The target was a plastocyanin from Actinomycetes, or possibly one domain of it, and the binder was a nanobody of 114 residues. All structures and binding outcomes described here were computed, and none was measured in an experiment.

Target sequence: MSTQHTVLIRNFAFVPNDLVINAGDSVAWTNQDSITHTATSDASPPVWDTGDILPGRTSSPITFQTLGTFPYHCRIHPDMRAGLMVIVSGG

Starting nanobody: QVQLVESGGGLVQAEGSLRLSCLVSGDYPSDYIIGWYRQAPGKQREFVARIGLFGNLDYADSVRGRFTISKDNSKKTLYLQMGSLQPEDTAVYYCRLISGRIYWGQGTQVTVSS

Predicted starting complex, target first:
């Protein structure tokens, strides 16, 4: 069955910064910093974006179907970088 | 597709050192996570160390300061330098690679005598 994962945003970092999920899983981001962040795909234009995540808030989950490694960043703080790995189920 | 072959295990005295190698072969993208796990008799397989997508190193608390993970991309080889070995480090050590799916090696036995 699909799983929802949580990435924490704290101290201007994504934790973990290299989350691995199965295709069909979803991810939500919880902002534990006192300022606004996003998780925005590095593609140009972005293929997904949480939008603004206010302090203390959790984004709506995003479901990932396509296998691969998907780099992303905070749009407001571009040096905040991470990657998401989507792998085959049961792998 | 991808094969992982561990080597370098053996019998070593307590406080000794050992270096494990994991040869990676096959076709896989450059975006991968690779690391070491171990399984002691009667226990579940446990995390030891890994190199993440961004080159960040991560260690289990039980080995931090004693073990060093590294890789040599030109040789497609992952290493685990193990120092200050204790009998509690006795286990089968496995290489794990994540790229599209999870791959495991066959394991190499490390035995630390008191």
């Amino acid at each position: 069955m699909s799983t929802q994962h949580t990435v924490l945003i704290r101290n201007f970092a994504f934790v973990p910064n290299d989350l691995v999920i199965n295709a069909g899983d979803s991810v939500a981001w919880t902002n534990q910093d006192s300022i606004t962040h996003t998780a925005t795909s590095d593609a140009s234009p972005p293929v997904w974006d949480t939008g603004d995540i206010l302090p203390g808030r959790t984004s709506s989950p995003i479901t990932f179907q396509t296998l691969g490694t998907f780099p992303y960043h905070c749009r407001i703080h571009p040096d905040m970088r991470a990657g998401l790995m989507v792998i085959v189920s049961g792998g | 597709q991808v094969q992982l072959v561990e080597s370098g295990g053996g019998l070593v005295q307590a406080e000794g050192s050992l270096r494990l190698s994991c040869l990676v072969s096959g076709d896989y993208p450059s975006d991968y996570i690779i690391g070491w796990y171990r399984q002691a008799p009667g226990k579940q397989r446990e995390f030891v160390a890994r190199i993440g997508l961004f080159g960040n190193l991560d260690y289990a608390d039980s080995v931090r300061g004693r073990f060093t993970i590294s890789k040599d991309n030109s040789k497609k080889t992952l290493y685990l330098q193990m120092g200050s070995l204790q009998p509690e480090d006795t286990a089968v050590y496995y290489c794990r690679l994540i790229s599209g799916r999870i791959y495991w090696g066959q394991g190499t036995q490390v035995t630390v005598s008191s």

Residues are numbered sequentially along each chain, not by an antibody scheme. The site lay mostly on the target's strands, where nonpolar Val20, Met85 and Ile87 sat near acidic Asp18.

In the starting binder's CDR1, Asp31 rested on target Thr69, and Ile33 on target Asp18 and Met85. In CDR2, Arg50 formed a salt bridge with target Asp18. Binder Leu53 made a backbone hydrogen bond to that aspartate and packed against it and target Thr69, Gly83 and Met85, while binder Phe54 covered target Asn17, Ala82 and Gly83. In CDR3, Ile98 met target Val20 and Ile87, Gly100 shared a backbone hydrogen bond with target Val88, and Ile102 touched target Ile87 and Gly91.

## Variant 1: G100F

G100F, in CDR3, was predicted to strengthen binding. Phenylalanine kept glycine's backbone hydrogen bond with target Val88 and added packing against target Leu67. Covering that nonpolar loop residue probably explained the gain, and the variant became the running best.

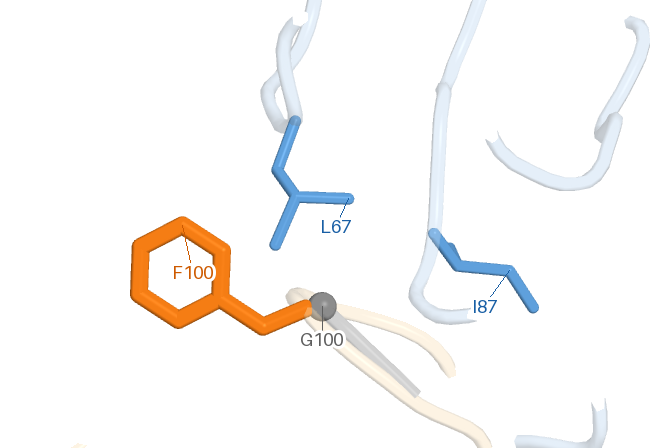
G100F near target Leu67 and Ile87, with the old residue in gray, the new side chain in orange and target residues in blue. In every panel, a dashed line is a polar contact in that particular model; the description keeps to bonds found in a majority of the models.

## Variant 2: R101D

The CDR3 edit R101D was predicted to weaken binding and was dropped. Arginine and aspartate both lay against target Val88, so the contacts did not explain the loss. The reversal of charge may have mattered.

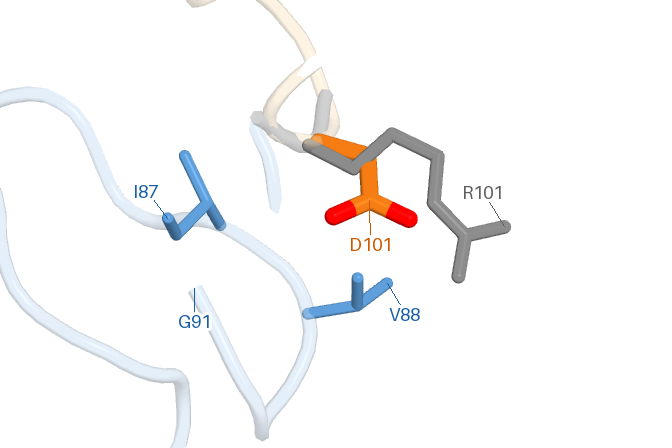
R101D beside target Ile87, Val88 and Gly91.

## Variant 3: D31R/F54Y

Together, D31R/F54Y were predicted to weaken binding, and neither was kept. Binder Arg31 retained target Thr69 and reached Pro71. Binder Tyr54 stayed on target Ala82 but traded Asn17 and Gly83 for Pro71, Arg81 and a hydrogen bond to Asp42.

Although binder Asn56 gained a hydrogen bond to target Asn17, target Asp18 lost its salt bridge with binder Arg50 and its packing with binder Leu53. The new contacts apparently did not repay those losses.

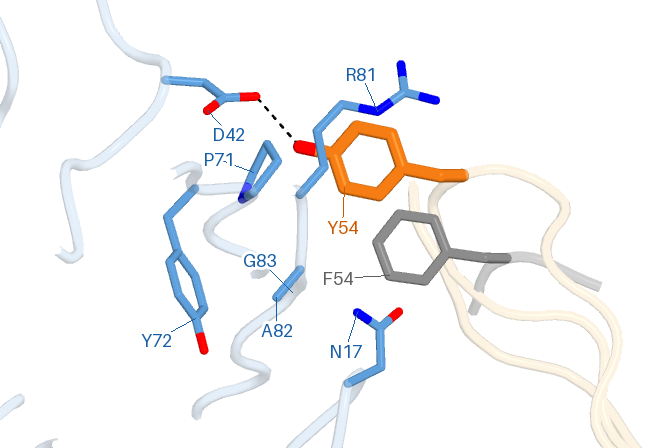
F54Y among target Asn17, Asp42, Pro71, Arg81, Ala82 and Gly83.

## Variant 4: L53Y

L53Y, in CDR2, was predicted to weaken binding greatly, so leucine stayed. Tyrosine still touched target Thr69 and Gly83 but gave up leucine's packing against Asp18 and Met85. A long, flat side chain seemed to fit this spot less well than a branched one.

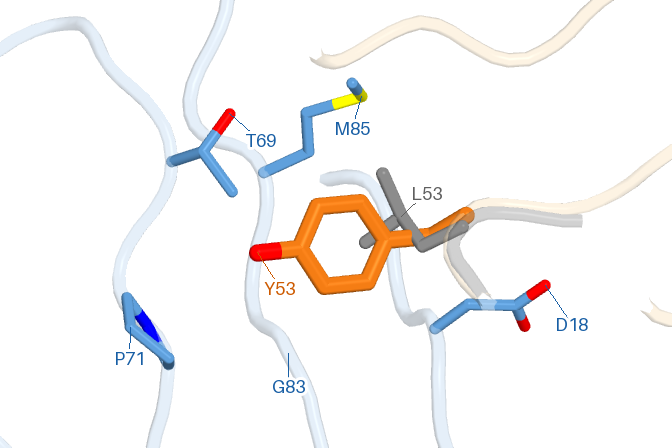
L53Y with target Asp18, Thr69, Pro71, Gly83 and Met85.

## Variant 5: I33P

The CDR1 edit I33P was predicted to weaken binding sharply and was discarded. Isoleucine had rested on target Asp18 and Met85, whereas the proline variant could not be placed reliably on the target. Proline restricts the backbone and lacks an amide hydrogen, so it may have distorted this segment.

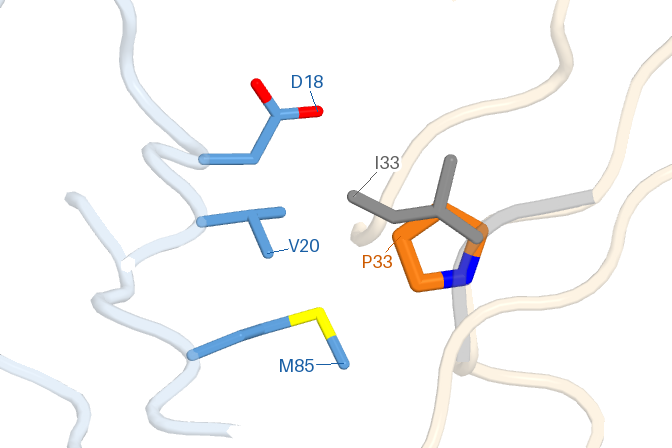
I33P laid onto the earlier design's pose, near target Asp18, Val20 and Met85.

## Variant 6: N56Q

N56Q, in CDR2, was predicted to strengthen binding and joined G100F in the running best. Asparagine had only grazed target Asn17 and Asp18, while glutamine formed hydrogen bonds to both. Its extra methylene probably brought the same amide group within reach of these polar partners.

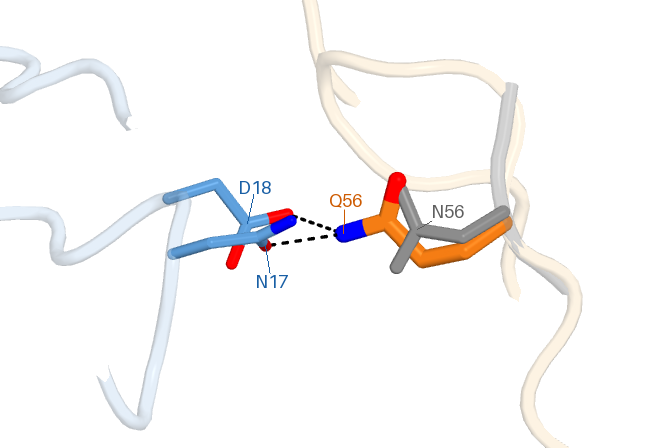
N56Q beside target Asn17 and Asp18.

## Variant 7: Y32F

With Y32F, in CDR1, predicted binding was essentially unchanged, and the edit was not adopted. Either ring merely brushed target Met85, suggesting that the tyrosine hydroxyl contributed little to the interface.

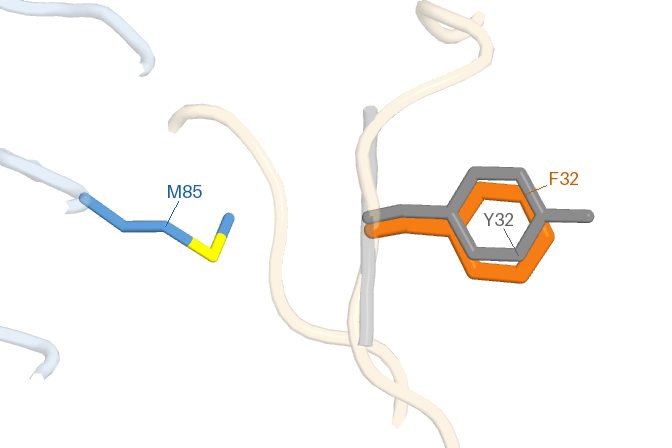
Y32F near target Met85.

## Variant 8: L53A/I98V

The pair L53A/I98V was predicted to weaken binding greatly and was set aside. Binder Ala53 lost the hydrogen bond to target Asp18 and leucine's packing, keeping only faint contact with Thr69 and Met85. Binder Val98 held target Val20 but exchanged Ile87 for Met85.

Nearby, binder Arg50 gained packing on target Asp18, binder Phe54 left target Asn17, and binder Gln56 shifted its Asn17 hydrogen bond to that residue's backbone. The smaller side chains probably left the interface underfilled, though their effects could not be separated.

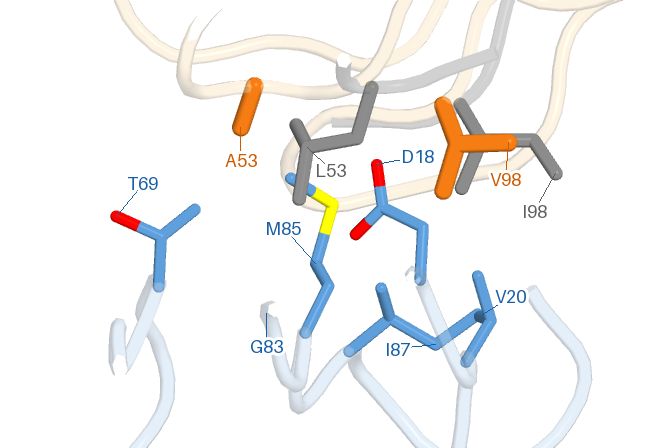
L53A/I98V with target Asp18, Val20, Thr69, Gly83, Met85 and Ile87.

## Variant 9: I34A/F100L

I34A/F100L was predicted to strengthen binding, and both edits entered the running best alongside N56Q. Binder position 34, in CDR1, had no lasting target contact before or after. Binder Leu100 preserved the packing on target Leu67 and the backbone bond with Val88, while losing phenylalanine's contact with Gly68. These contacts did not account for the improvement, and neither edit could be credited alone.

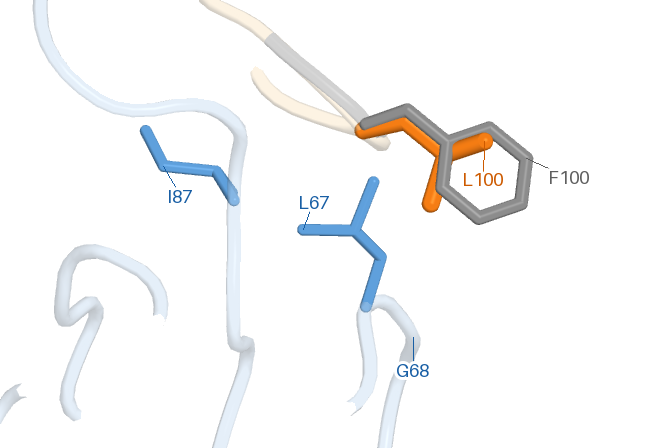
F100L beside target Leu67, Gly68 and Ile87.

## Variant 10: F54L/I98V

Combining F54L/I98V was predicted to weaken binding severely, leaving the running best unchanged. Binder Leu54 kept target Ala82 but moved from Asn17 and Gly83 to Arg81, and binder Val98 again swapped target Ile87 for Met85. The salt bridge from binder Arg50 to target Asp18 disappeared. A new hydrogen bond from binder Asp31 to target Thr69, and packing of binder Leu53 on target Leu84, apparently could not compensate.

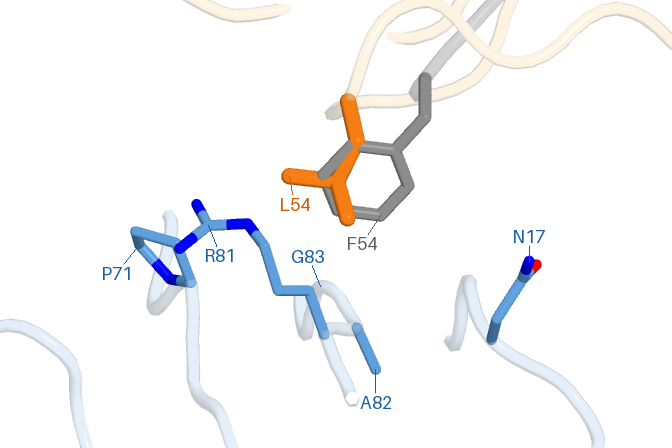
F54L among target Asn17, Pro71, Arg81, Ala82 and Gly83.

## Variant 11: Q56R/L100F

Q56R/L100F was predicted to weaken binding greatly and was not retained. Binder Arg56 lost glutamine's hydrogen bonds to target Asn17 and Asp18, while binder Phe100 made the same contacts as leucine. Target Asp18 also lost binder Ile33 and the Arg50 salt bridge. Binder Phe54 shifted from target Asn17 to Pro71, and binder Ile98 picked up target Met85.

The disruption around the polar patch suggested that arginine fitted poorly despite its complementary charge, but that edit was not tested alone.

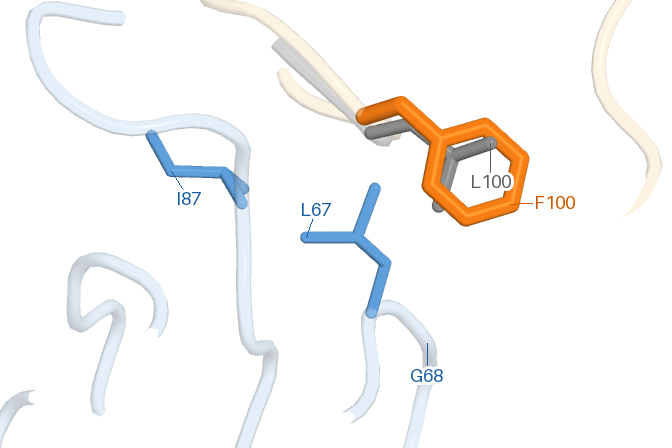
L100F near target Leu67, Gly68 and Ile87.

## Variant 12: L53P/F54T

The adjacent CDR2 edits L53P/F54T were predicted to weaken binding sharply and were dropped. The original residues had covered target Asn17, Asp18, Thr69, Ala82, Gly83 and Met85, but the variant gave no dependable bound arrangement. Reduced nonpolar bulk and an altered loop shape were both plausible causes.

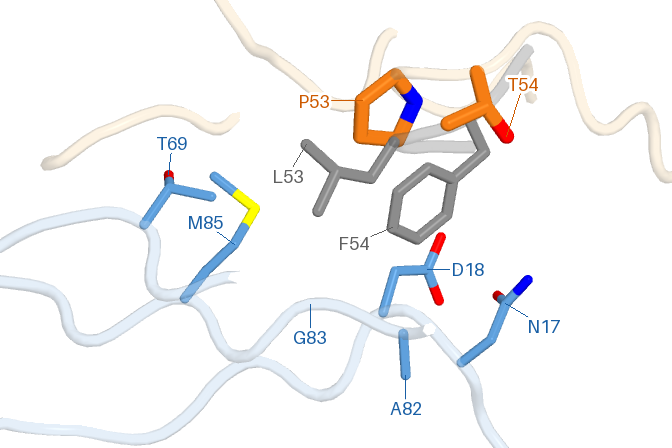
L53P/F54T laid onto the earlier design's pose, with target Asn17, Asp18, Thr69, Ala82, Gly83 and Met85.

## Variant 13: D31L/I98V

D31L/I98V was predicted to weaken binding by a wide margin, and neither edit was carried forward. Binder Leu31 touched target Thr69 as aspartate had, while binder Val98 kept target Val20 and once more traded Ile87 for Met85. Every variant containing I98V fared much worse, which hinted that reaching Ile87 mattered, although each also carried another edit.

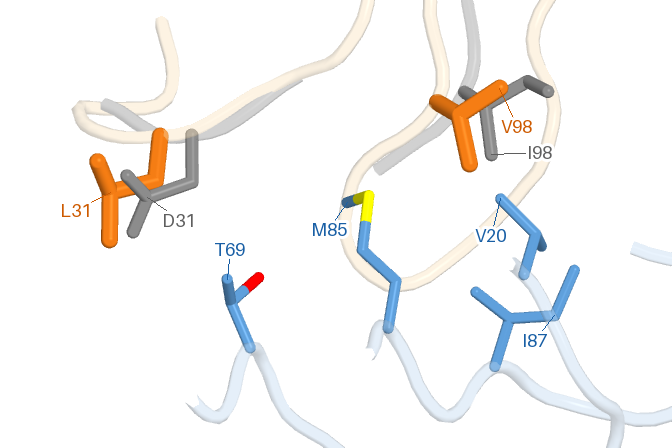
D31L/I98V with target Val20, Thr69, Met85 and Ile87.

## Variant 14: R50D

Reversing a CDR2 charge with R50D was predicted to weaken binding, so arginine remained. The salt bridge with target Asp18 vanished, and binder Asp50 found no stable partner, though binder Ile98 gained target Met85. A short acidic side chain was presumably a poor match for the target's own carboxylate.

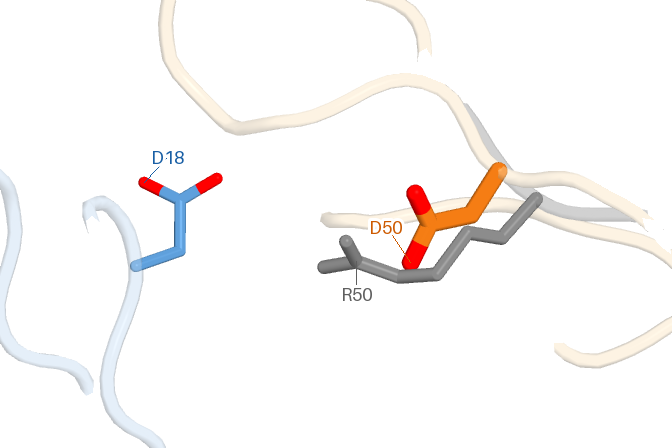
R50D near target Asp18.

## Variant 15: L53N

L53N was predicted to weaken binding greatly and was rejected. Leucine had nestled among target Asp18, Thr69, Gly83 and Met85, whereas with asparagine the binder's placement was uncertain. Because these side chains are broadly similar in shape, the result suggested that the position needed nonpolar character as well as fit.

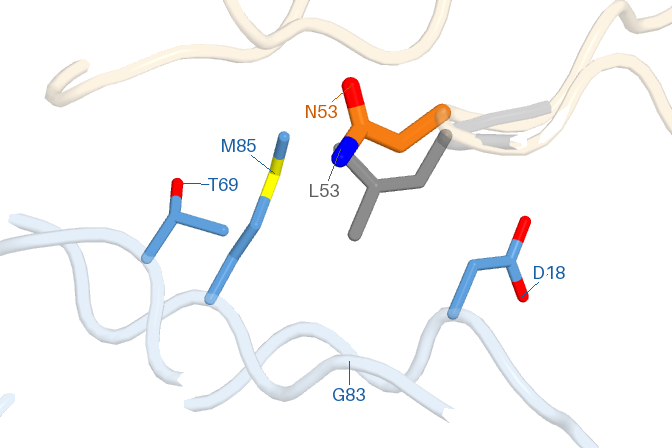
L53N among target Asp18, Thr69, Gly83 and Met85.

## Variant 16: R50T/I102M

R50T/I102M, spanning CDR2 and CDR3, was predicted to weaken binding severely and was discarded. Binder Thr50 could not replace the salt bridge to target Asp18. Binder Met102 only skimmed target Ile87 and Gly91, where isoleucine had packed against Ile87. Binder Ile98 added contact with target Met85, but the losses at both edited positions probably outweighed it.

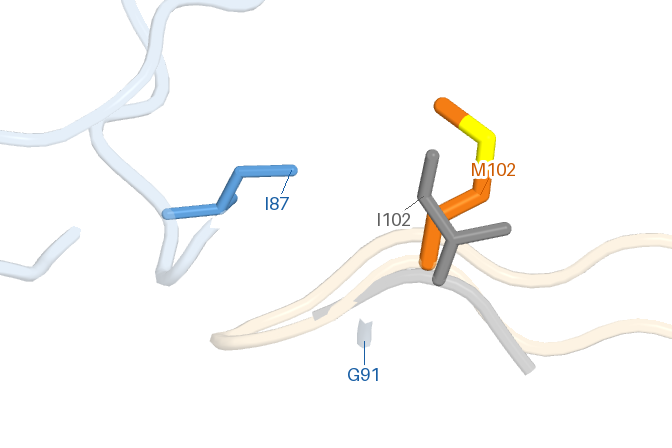
I102M beside target Ile87 and Gly91.

## Variant 17: Q56N

The reversion Q56N was predicted to weaken binding, and glutamine was retained. Its hydrogen bonds to target Asn17 and Asp18 gave way to glancing contacts, while binder Ile98 gained target Met85. This mirrored variant 6 and supported the inference that the amide needed glutamine's reach.

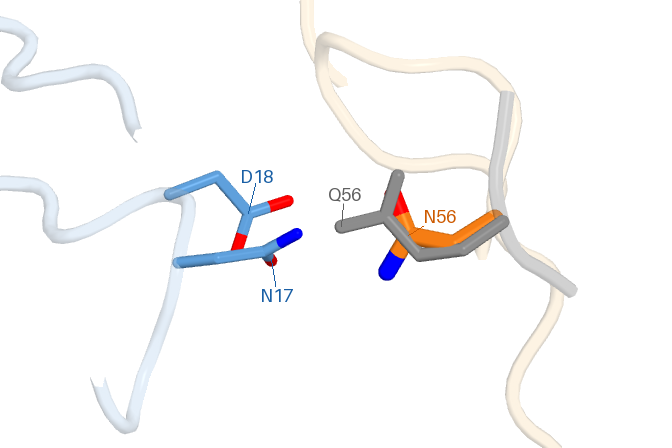
Q56N with target Asn17 and Asp18.

## Variant 18: P29A/D31E

In CDR1, P29A/D31E was predicted to weaken binding and was not kept. Binder position 29 had no consistent target contact in either form, and binder Glu31 rested on target Thr69 like aspartate. The contacts offered no explanation, though removing proline may have loosened the loop.

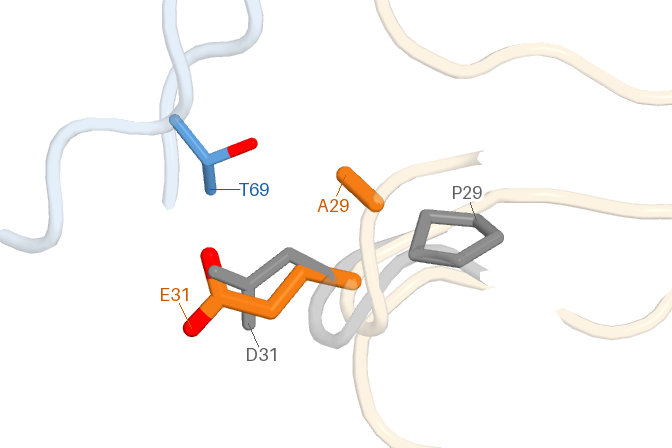
P29A/D31E with target Thr69.

## Variant 19: L53F

L53F was predicted to weaken binding, and the running best stood. Phenylalanine preserved the backbone hydrogen bond to target Asp18 and the packing on Asp18, Thr69 and Gly83, but lost Met85. Staying against Asp18 may have been why it cost less than tyrosine had in an earlier background.

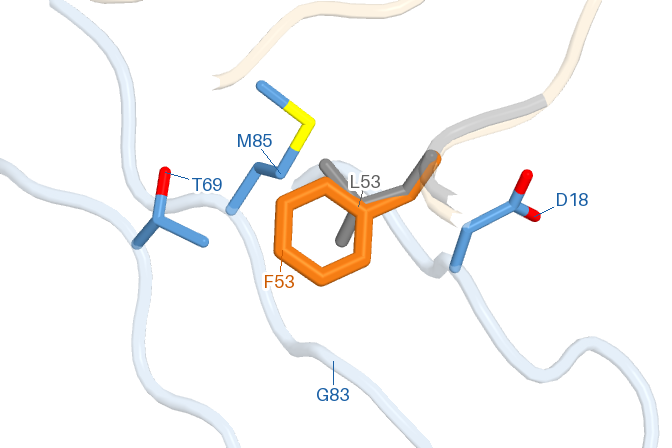
L53F among target Asp18, Thr69, Gly83 and Met85.

## The resulting design

The best design was variant 9, which carried I34A/N56Q/G100L relative to the start. It was predicted to bind far more strongly than the starting nanobody, and its interface was modelled with confidence.

Final nanobody: QVQLVESGGGLVQAEGSLRLSCLVSGDYPSDYIAGWYRQAPGKQREFVARIGLFGQLDYADSVRGRFTISKDNSKKTLYLQMGSLQPEDTAVYYCRLISLRIYWGQGTQVTVSS

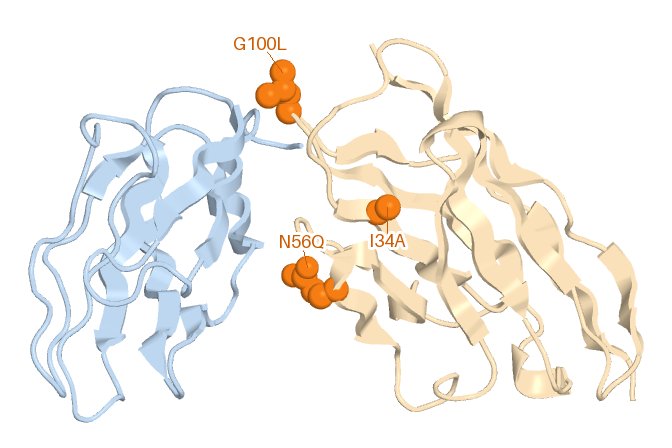
The whole final complex, with the target in pale blue, the binder in pale orange and side chains that differ from the start as orange spheres.

The predictions favored a binder that combined polar partners for target Asn17 and Asp18 with closely fitted nonpolar packing. On the polar side, that meant binder Arg50 for the salt bridge and Gln56 for hydrogen bonds. The clearest packing preference was for leucine at binder position 53, against target Met85, where tyrosine, asparagine and phenylalanine each did worse as single edits. At binder position 100, the predictions favored a hydrophobic side chain on target Leu67, with the backbone bond to Val88 intact.

They also supported keeping binder Ile33, Phe54, Ile98 and Ile102 for packing, although Ile33 was compared only with proline and the others were changed only in pairs. The binder changes to avoid, by these predictions, were aspartate at 50 or 101, a shorter amide at 56, proline at 33 and probably 53, and combinations that gained other contacts while giving up those with target Asp18 or Ile87.